The target was the low molecular weight protein-tyrosine-phosphatase YfkJ from Bacillus subtilis.

Target sequence: MISVLFVCLGNICRSPMAEAIFRDLAAKKGLEGKIKADSAGIGGWHIGNPPHEGTQEILRREGISFDGMLARQVSEQDLDDFDYIIAMDAENIGSLRSMAGFKNTSHIKRLLDYVEDSDLADVPDPYYTGNFEEVCQLIKTGCEQLLASIQKEKQL

Starting minibinder sequence: QYGNYSDEQMDEFARRFVRENAEELRLRFRSFRRQQQYQQQQQGQGGSSRRELIERYVEHVLEHDLPYLFPHQLPSESLQEFLRRYIRQRLQ

The predicted pose of the binder on its target:
Amino acid sequence: MISVLFVCLGNICRSPMAEAIFRDLAAKKGLEGKIKADSAGIGGWHIGNPPHEGTQEILRREGISFDGMLARQVSEQDLDDFDYIIAMDAENIGSLRSMAGFKNTSHIKRLLDYVEDSDLADVPDPYYTGNFEEVCQLIKTGCEQLLASIQKEKQL
Amino acid sequence: QYGNYSDEQMDEFARRFVRENAEELRLRFRSFRRQQQYQQQQQGQGGSSRRELIERYVEHVLEHDLPYLFPHQLPSESLQEFLRRYIRQRLQ
């Protein structure tokens, strides 16, 4: 089982959207038995809460379930347990690397690092910008390229 | 619960809150600042001063973060004034 963890600041806007979209893409390709997805947040202020209303609105429009998704804080154990750790922005990367200390972090990358010639390096945080549609489009593209990359690397 | 605090109790609570959340406040303010700059650049607007960004961020915390932090009962308006003061001071 290949494991993918999406990480953003609060685990209510970007990372749960990415988790749900990626899981849906994997299922549509018949990969739900081979790839699993999860998400977590750098901060602790939203622990136990469902996805933000803006993320829920996007996922409902797309027909994608978010049942049972609750925010949690990323742990040091997550860095050992996941094959792919996918951050939304450079600040998330910095936080994850700080948590890792001297551990190998080659499996920690930004979502848009998988998008060749991306206009943006980071997925904006709609918790502060209010623009969930922009984030949705970036996450869809990023998750498509991420899944393609995983399939190539793992010969799926 | 928070509505029964004296001024001294509210002051102590707000100072403790900021102290216990100092790293998360700095992390979130940094993220907020980057997102404000991104949005302003997309709109062709000039940058905001640090003081203006701190004021907007403090109001964002009170309006959007407090409901997550205190899901059963929001701090009183009086306690929010103490929180505003100490969050502002922490980020300056």
């Amino acid at each position: 089982m290949i494991s993918v963890l999406f990480v953003c600041l609060g685990n209510i806007c970007r990372s749960p959207m990415a988790e749900a979209i990626f899981r849906d893409l994997a299922a549509k390709k018949g990969l739900e038995g081979k790839i699993k997805a999860d998400s977590a947040g750098i901060g602790g202020w939203h622990i136990g809460n469902p996805p933000h209303e803006g993320t829920q609105e996007i996922l409902r429009r797309e027909g994608i379930s978010f049942d049972g998704m609750l925010a949690r804080q990323v742990s040091e154990q997550d860095l050992d347990d996941f094959d792919y750790i996918i951050a939304m922005d450079a600040e998330n990367i910095g936080s994850l690397r700080s948590m890792a200390g001297f551990k190998n972090t080659s499996h920690i990358k930004r979502l848009l690092d998988y998008v060749e010639d991306s206009d943006l390096a980071d997925v904006p945080d709609p918790y502060y910008t209010g623009n969930f549609e922009e984030v949705c489009q970036l996450i869809k593209t990023g998750c498509e390229q991420l899944l393609a990359s995983i399939q190539k690397e793992k010969q799926l | 619960q928070y509505g029964n605090y004296s001024d001294e109790q509210m002051d102590e609570f707000a100072r403790r809150f900021v102290r216990e959340n100092a790293e998360e406040l700095r992390l979130r303010f940094r993220s907020f600042r980057r997102q404000q700059q991104y949005q302003q650049q997309q709109q062709g607007q000039g940058g905001s001063s640090r003081r203006e960004l701190i004021e907007r961020y403090v109001e964002h915390v009170l309006e959007h973060d407090l409901p997550y932090l205190f899901p059963h009962q929001l701090p009183s308006e009086s306690l929010q004034e103490f929180l505003r003061r100490y969050i502002r001071q922490r980020l300056q």

All structures and effects on binding described here were computed, not measured.

## Round 1: R28M, Y68L

Introducing R28M and Y68L into the starting sequence greatly reduced predicted binding, and both were discarded. On binder helix 1, methionine kept Arg28's contacts with target Leu9 and Trp45 but removed its charge. On helix 2, Tyr68 had rested against target Ile12, His46, Asn49 and Tyr127, whereas leucine reached only His46 and Tyr127. Poorer coverage of this patch was a plausible cause, although either substitution could have contributed.

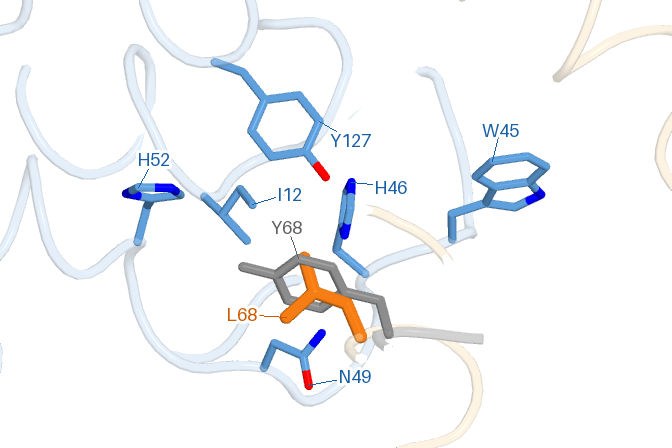
Y68L is shown with the old side chain in gray, the new one in orange, and target Ile12, Trp45, His46, Asn49, His52 and Tyr127 in blue. These views use one predicted model apiece and draw its polar contacts as dashes; the text goes by what most predictions agree on, which may be fewer bonds.

## Round 2: V61F, L69I, Q73E, E77A

With V61F, L69I, Q73E and E77A, the modelled interface improved, and this variant became the parent sequence. On binder helix 2, Val61 had made no lasting target contact, but the larger phenylalanine reached target Trp45. Binder Ile69 lay against the same tryptophan, as leucine had, while positions 73 and 77 stayed out of the interface. Added aromatic packing was the likeliest explanation, though V61F was not tested alone.

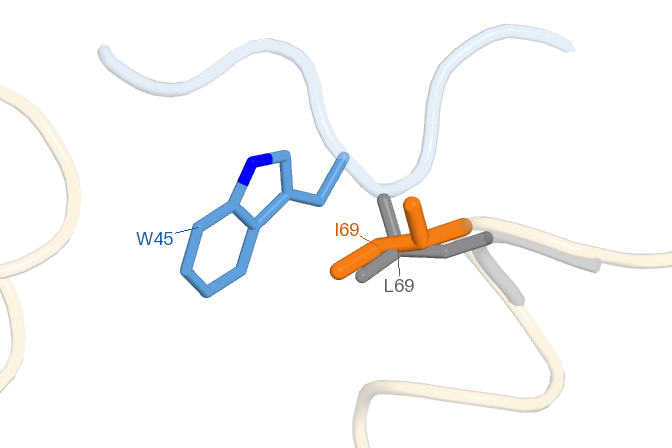
L69I is shown beside target Trp45.

## Round 3: H60Y, Y68T

The helix 2 pair H60Y and Y68T was computed to be strongly unfavorable and was not kept. Binder Tyr60 preserved histidine's packing against target Tyr127 and Tyr128 and its hydrogen bond to the Tyr127 backbone. Binder Thr68 retained target His46 but lost Ile12 and Asn49, suggesting that it was too short to replace the ring. Binder His64 also lost its backbone hydrogen bond to target Tyr127.

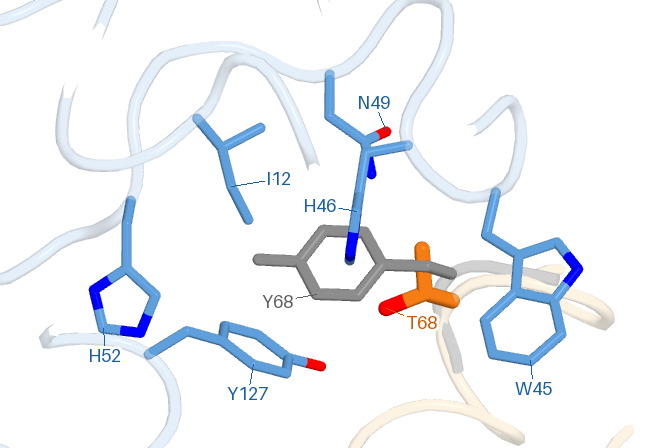
Y68T is shown among target Ile12, Trp45, His46, Asn49, His52 and Tyr127.

## Round 4: D7E, Q35N

D7E and Q35N were predicted to stabilize the complex slightly, and both entered the parent sequence. On binder helix 1, position 7 remained outside the interface. The shorter Asn35 kept glutamine's hydrogen bond to the target Asp125 backbone, while trading contacts with target Pro124 and Tyr128 for Thr129. Binder Ser31 now touched target Tyr128, and binder Gln36 bonded to that tyrosine's backbone. The smaller amide may have let its neighbors settle closer.

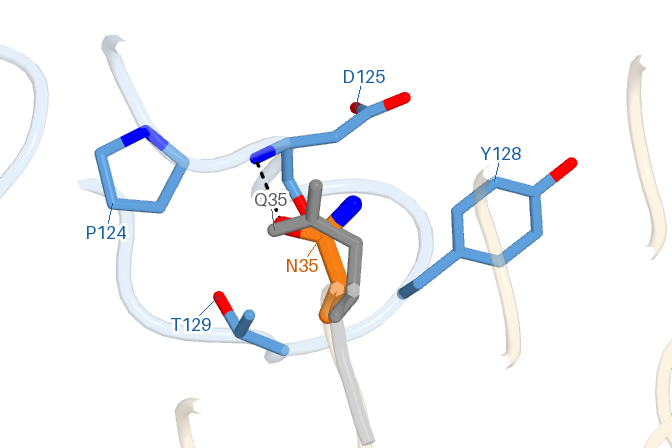
Q35N is shown with target Pro124, Asp125, Tyr128 and Thr129.

## Round 5: Y38W, Y68H

After Y38W and Y68H, the modelled interface deteriorated slightly, so the parent sequence stood. On binder helix 1, Trp38 kept tyrosine's packing against target Leu120, Pro124 and Glu134 and added Thr129, but lost the hydrogen bond to Glu134. Binder His68 lost target Ile12, yet still covered His46 and Asn49 and gained a hydrogen bond to the latter. Keeping rings at both positions may have limited the cost.

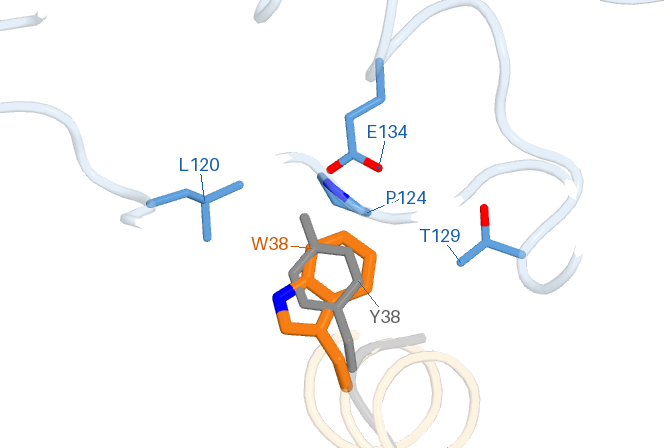
Y38W is shown with target Leu120, Pro124, Thr129 and Glu134.

## Round 6: R28H, S31H, Y38Q, F61V

Together, R28H, S31H, Y38Q and F61V reduced predicted binding and were dropped. Binder His28 kept arginine's packing partners, while position 31 shifted from target Tyr128 to Leu9 and Glu91. Binder Gln38 gave up all of tyrosine's contacts and only grazed target Asp122. Reverting binder position 61 removed its contact with target Trp45, and binder Asn35 detached from target Asp125. The loss of aromatic packing probably mattered, but the individual effects could not be separated.

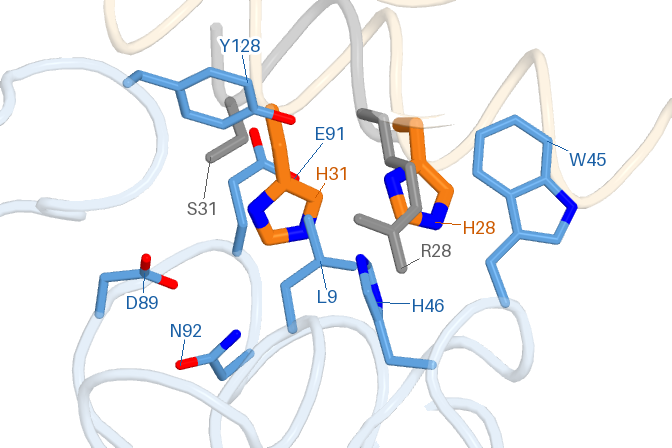
R28H and S31H are shown with target Leu9, Trp45, His46, Asp89, Glu91, Asn92 and Tyr128.

## Round 7: R28H, Y38Q, F82R

The combination of R28H, Y38Q and F82R was predicted to destabilize the complex and was set aside. Binder His28 still met target Leu9 and Trp45 and added a hydrogen bond to Tyr128. Binder Gln38 touched only target Pro124, losing Leu120 and Glu134, which again suggested that a flexible amide replaced tyrosine poorly. Position 82, on binder helix 3, made no stable target contact before or after, though an effect on the binder's fold remained possible.

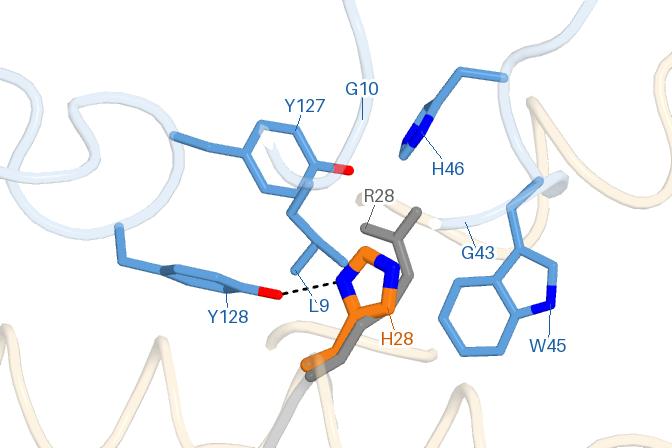
R28H is shown with target Leu9, Gly10, Gly43, Trp45, His46, Tyr127 and Tyr128.

## Round 8: N21L, L27R, H60V, D65V

N21L, L27R, H60V and D65V were computed to be highly unfavorable, and none was retained. The variant could not be placed reliably on the target, so its contacts were unknown. In the parent sequence, binder Asn21 had hydrogen-bonded to target Trp45, and binder His60 and Asp65 to target Tyr127. Their nonpolar replacements lacked the side-chain groups for those bonds. L27R also put a charge where leucine had met the hydrophobic target residues Leu9 and Ile42. Any of these changes could have been responsible.

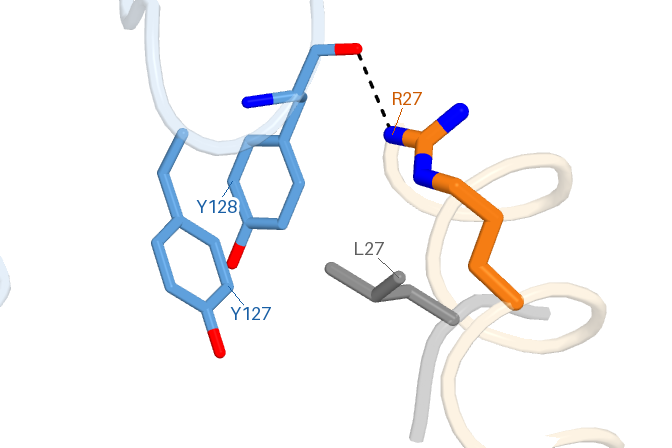
L27R is shown with target Tyr127 and Tyr128, with the old binder superimposed on the new pose.

## Round 9: L27I, H60F

L27I and H60F left predicted binding essentially unchanged and were not adopted. Binder Ile27 only brushed target Leu9, Ile42 and Ser95, where leucine had packed against the first two. Binder Phe60 lost histidine's hydrogen bond but stayed against target Tyr127 and Tyr128, suggesting that the ring mattered more than the bond. A new hydrogen bond from binder Gln42 to target Glu134 may also have offset the losses.

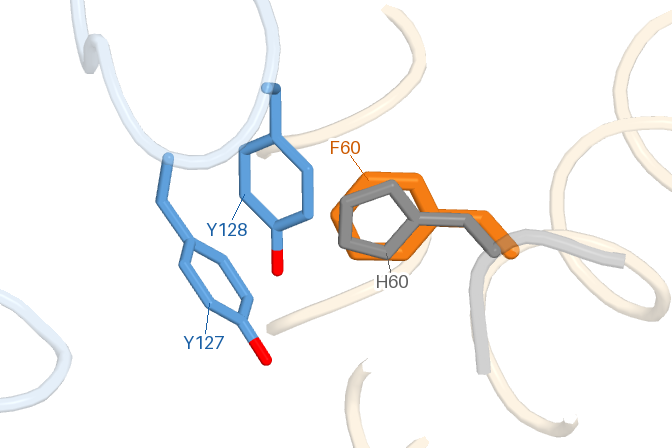
H60F is shown beside target Tyr127 and Tyr128.

## Round 10: E24V, Q39T, Y68L, I69L

With E24V, Q39T, Y68L and I69L, the modelled interface deteriorated, and the parent sequence was kept. Binder Val24 still touched target Trp45 but lost glutamate's hydrogen bonds to the loop backbone at Gly44 and Trp45. Binder Thr39 scarcely reached target Thr129, to which glutamine had bonded. Binder Leu68 lost target Ile12 and Asn49, while binder Leu69 stayed on target Trp45. Both lost hydrogen bonds and thinner packing were plausible causes.

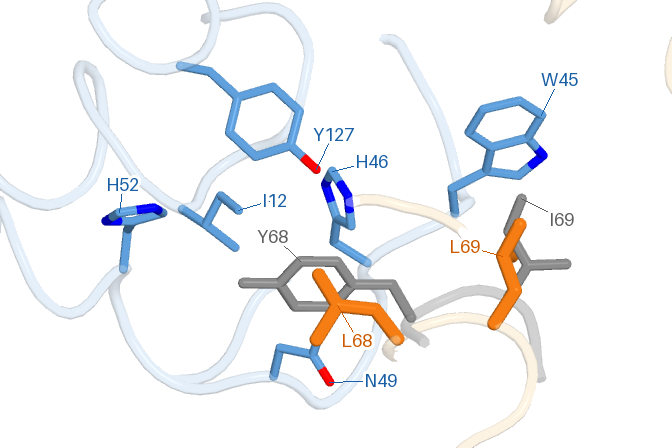
Y68L and I69L are shown with target Ile12, Trp45, His46, Asn49, His52 and Tyr127.

## Round 11: F32Y, N35Q, H60W

F32Y, N35Q and H60W were computed to be roughly neutral and were not carried forward. Binder Tyr32 lay against target Tyr128, as phenylalanine had. Binder Gln35 kept its bond to target Asp125 and regained Pro124 and Tyr128. Binder Trp60 covered target Tyr127 and Tyr128 without histidine's hydrogen bond. This surface appeared to accept larger side chains without net benefit.

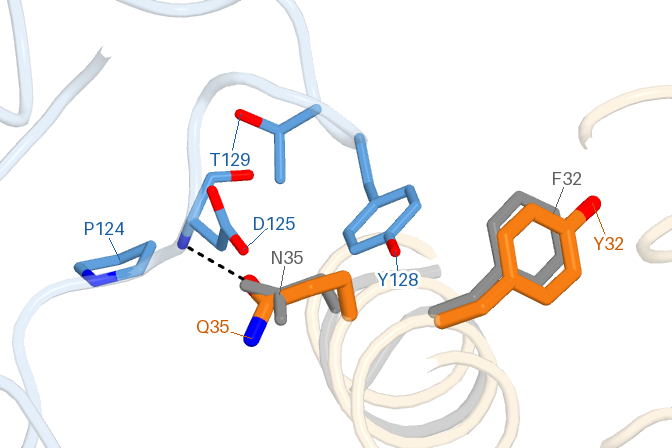
N35Q and F32Y are shown with target Pro124, Asp125, Tyr128 and Thr129.

## Round 12: L53I, H60F

Pairing L53I with H60F left predicted binding about the same, so the parent sequence did not change. Position 53 on binder helix 2 had no persistent target contact in either form. Binder Phe60 again kept the packing against target Tyr127 and Tyr128 but not the hydrogen bond, supporting the inference that the bond was dispensable.

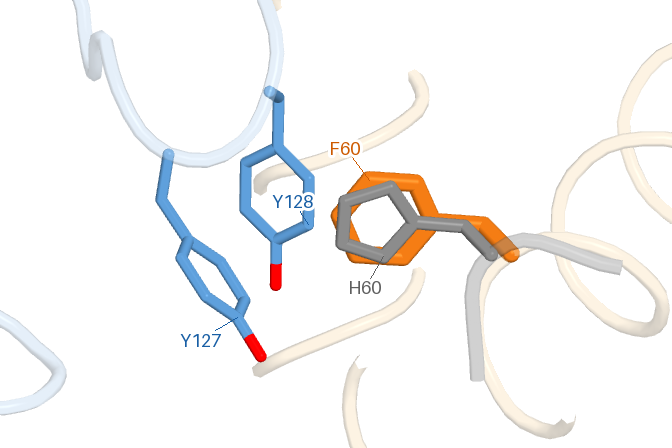
H60F is shown with target Tyr127 and Tyr128.

## Round 13: S6N, R28Y, Q37E, Q39L

S6N, R28Y, Q37E and Q39L were predicted to have little effect on the complex's stability, and the variant was not adopted. Binder Tyr28 added target Gly43 and His46 to arginine's contacts, including a hydrogen bond to His46. Binder Leu39 stayed against target Thr129 but could not bond to its backbone, and binder Glu24 lost its bond to the target Trp45 backbone. Binder positions 6 and 37 remained outside the interface. The gains and losses may have cancelled.

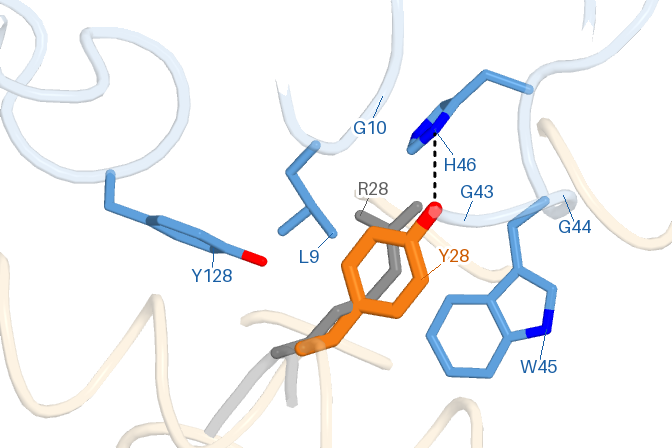
R28Y is shown with target Leu9, Gly10, Gly43, Gly44, Trp45, His46 and Tyr128.

## Round 14: Q39L, H60F, L62I

Combining Q39L, H60F and L62I slightly improved predicted binding, and all three entered the parent sequence. Binder Leu39 and Phe60 kept their packing partners but gave up hydrogen bonds to the target backbone, while position 62 made no lasting target contact. Binder Asn35 gained contact with target Tyr128, and binder Gln42 bonded to target Glu134. Both gains had also appeared in the neutral round 9, so the contacts did not clearly explain the improvement.

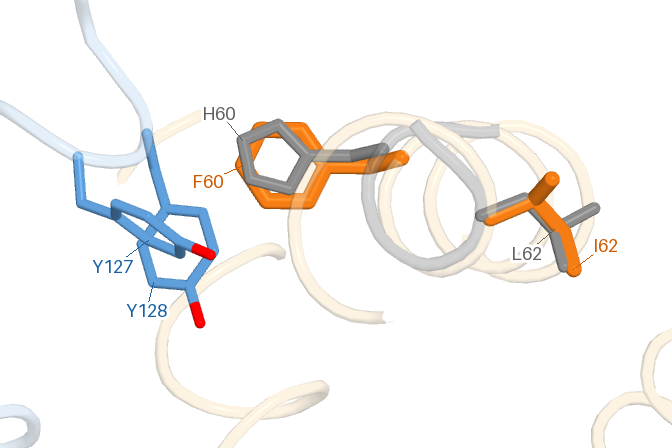
H60F and L62I are shown with target Tyr127 and Tyr128.

## The resulting design

Round 14 gave the best design overall, with predicted binding greatly improved over the start. It carried D7E, Q35N, Q39L, H60F, V61F, L62I, L69I, Q73E and E77A.

Final sequence: QYGNYSEEQMDEFARRFVRENAEELRLRFRSFRRNQQYLQQQQGQGGSSRRELIERYVEFFIEHDLPYIFPHELPSASLQEFLRRYIRQRLQ

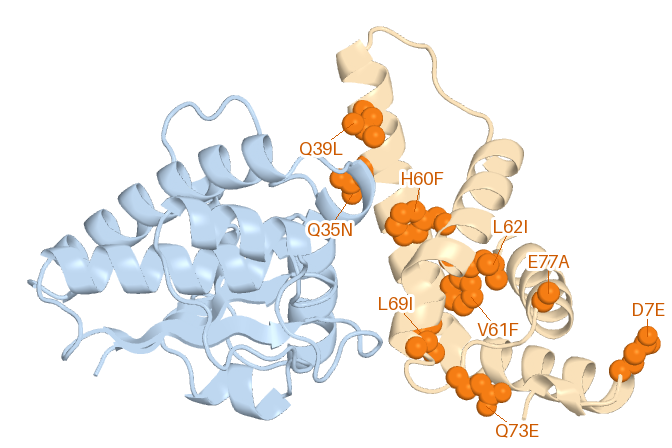
The final complex is shown with the target in pale blue, the binder in pale orange, and side chains that differ from the start as orange spheres.

## What the predictions favored

Because substitutions always came in groups, the preferences at single positions were inferred. Around target Trp45, the predictions favored hydrophobic packing from binder Leu25, Phe61 and Ile69, with hydrogen bonds from Asn21 and Glu24. Binder position 28 spanned target Leu9 and Trp45, where arginine was retained and tyrosine appeared tolerated.

Target Tyr127 and Tyr128 suited rings at binder positions 32 and 60, alongside hydrogen bonds from binder Asp65 and the His64 backbone. An amide at binder position 35 held the target Asp125 backbone, and leucine at 39 sufficed against target Thr129. Binder Arg30 and Arg34 complemented the acidic patch formed by target Asp89 and Glu91.

The predictions also favored tyrosine at binder position 38, for packing and a hydrogen bond to target Glu134, and at 68, for covering target Ile12, His46 and Asn49. Every variant that replaced either had reduced predicted binding. The main changes to avoid were non-aromatic side chains at these two positions and combinations that removed the polar groups at binder positions 21, 24 or 65.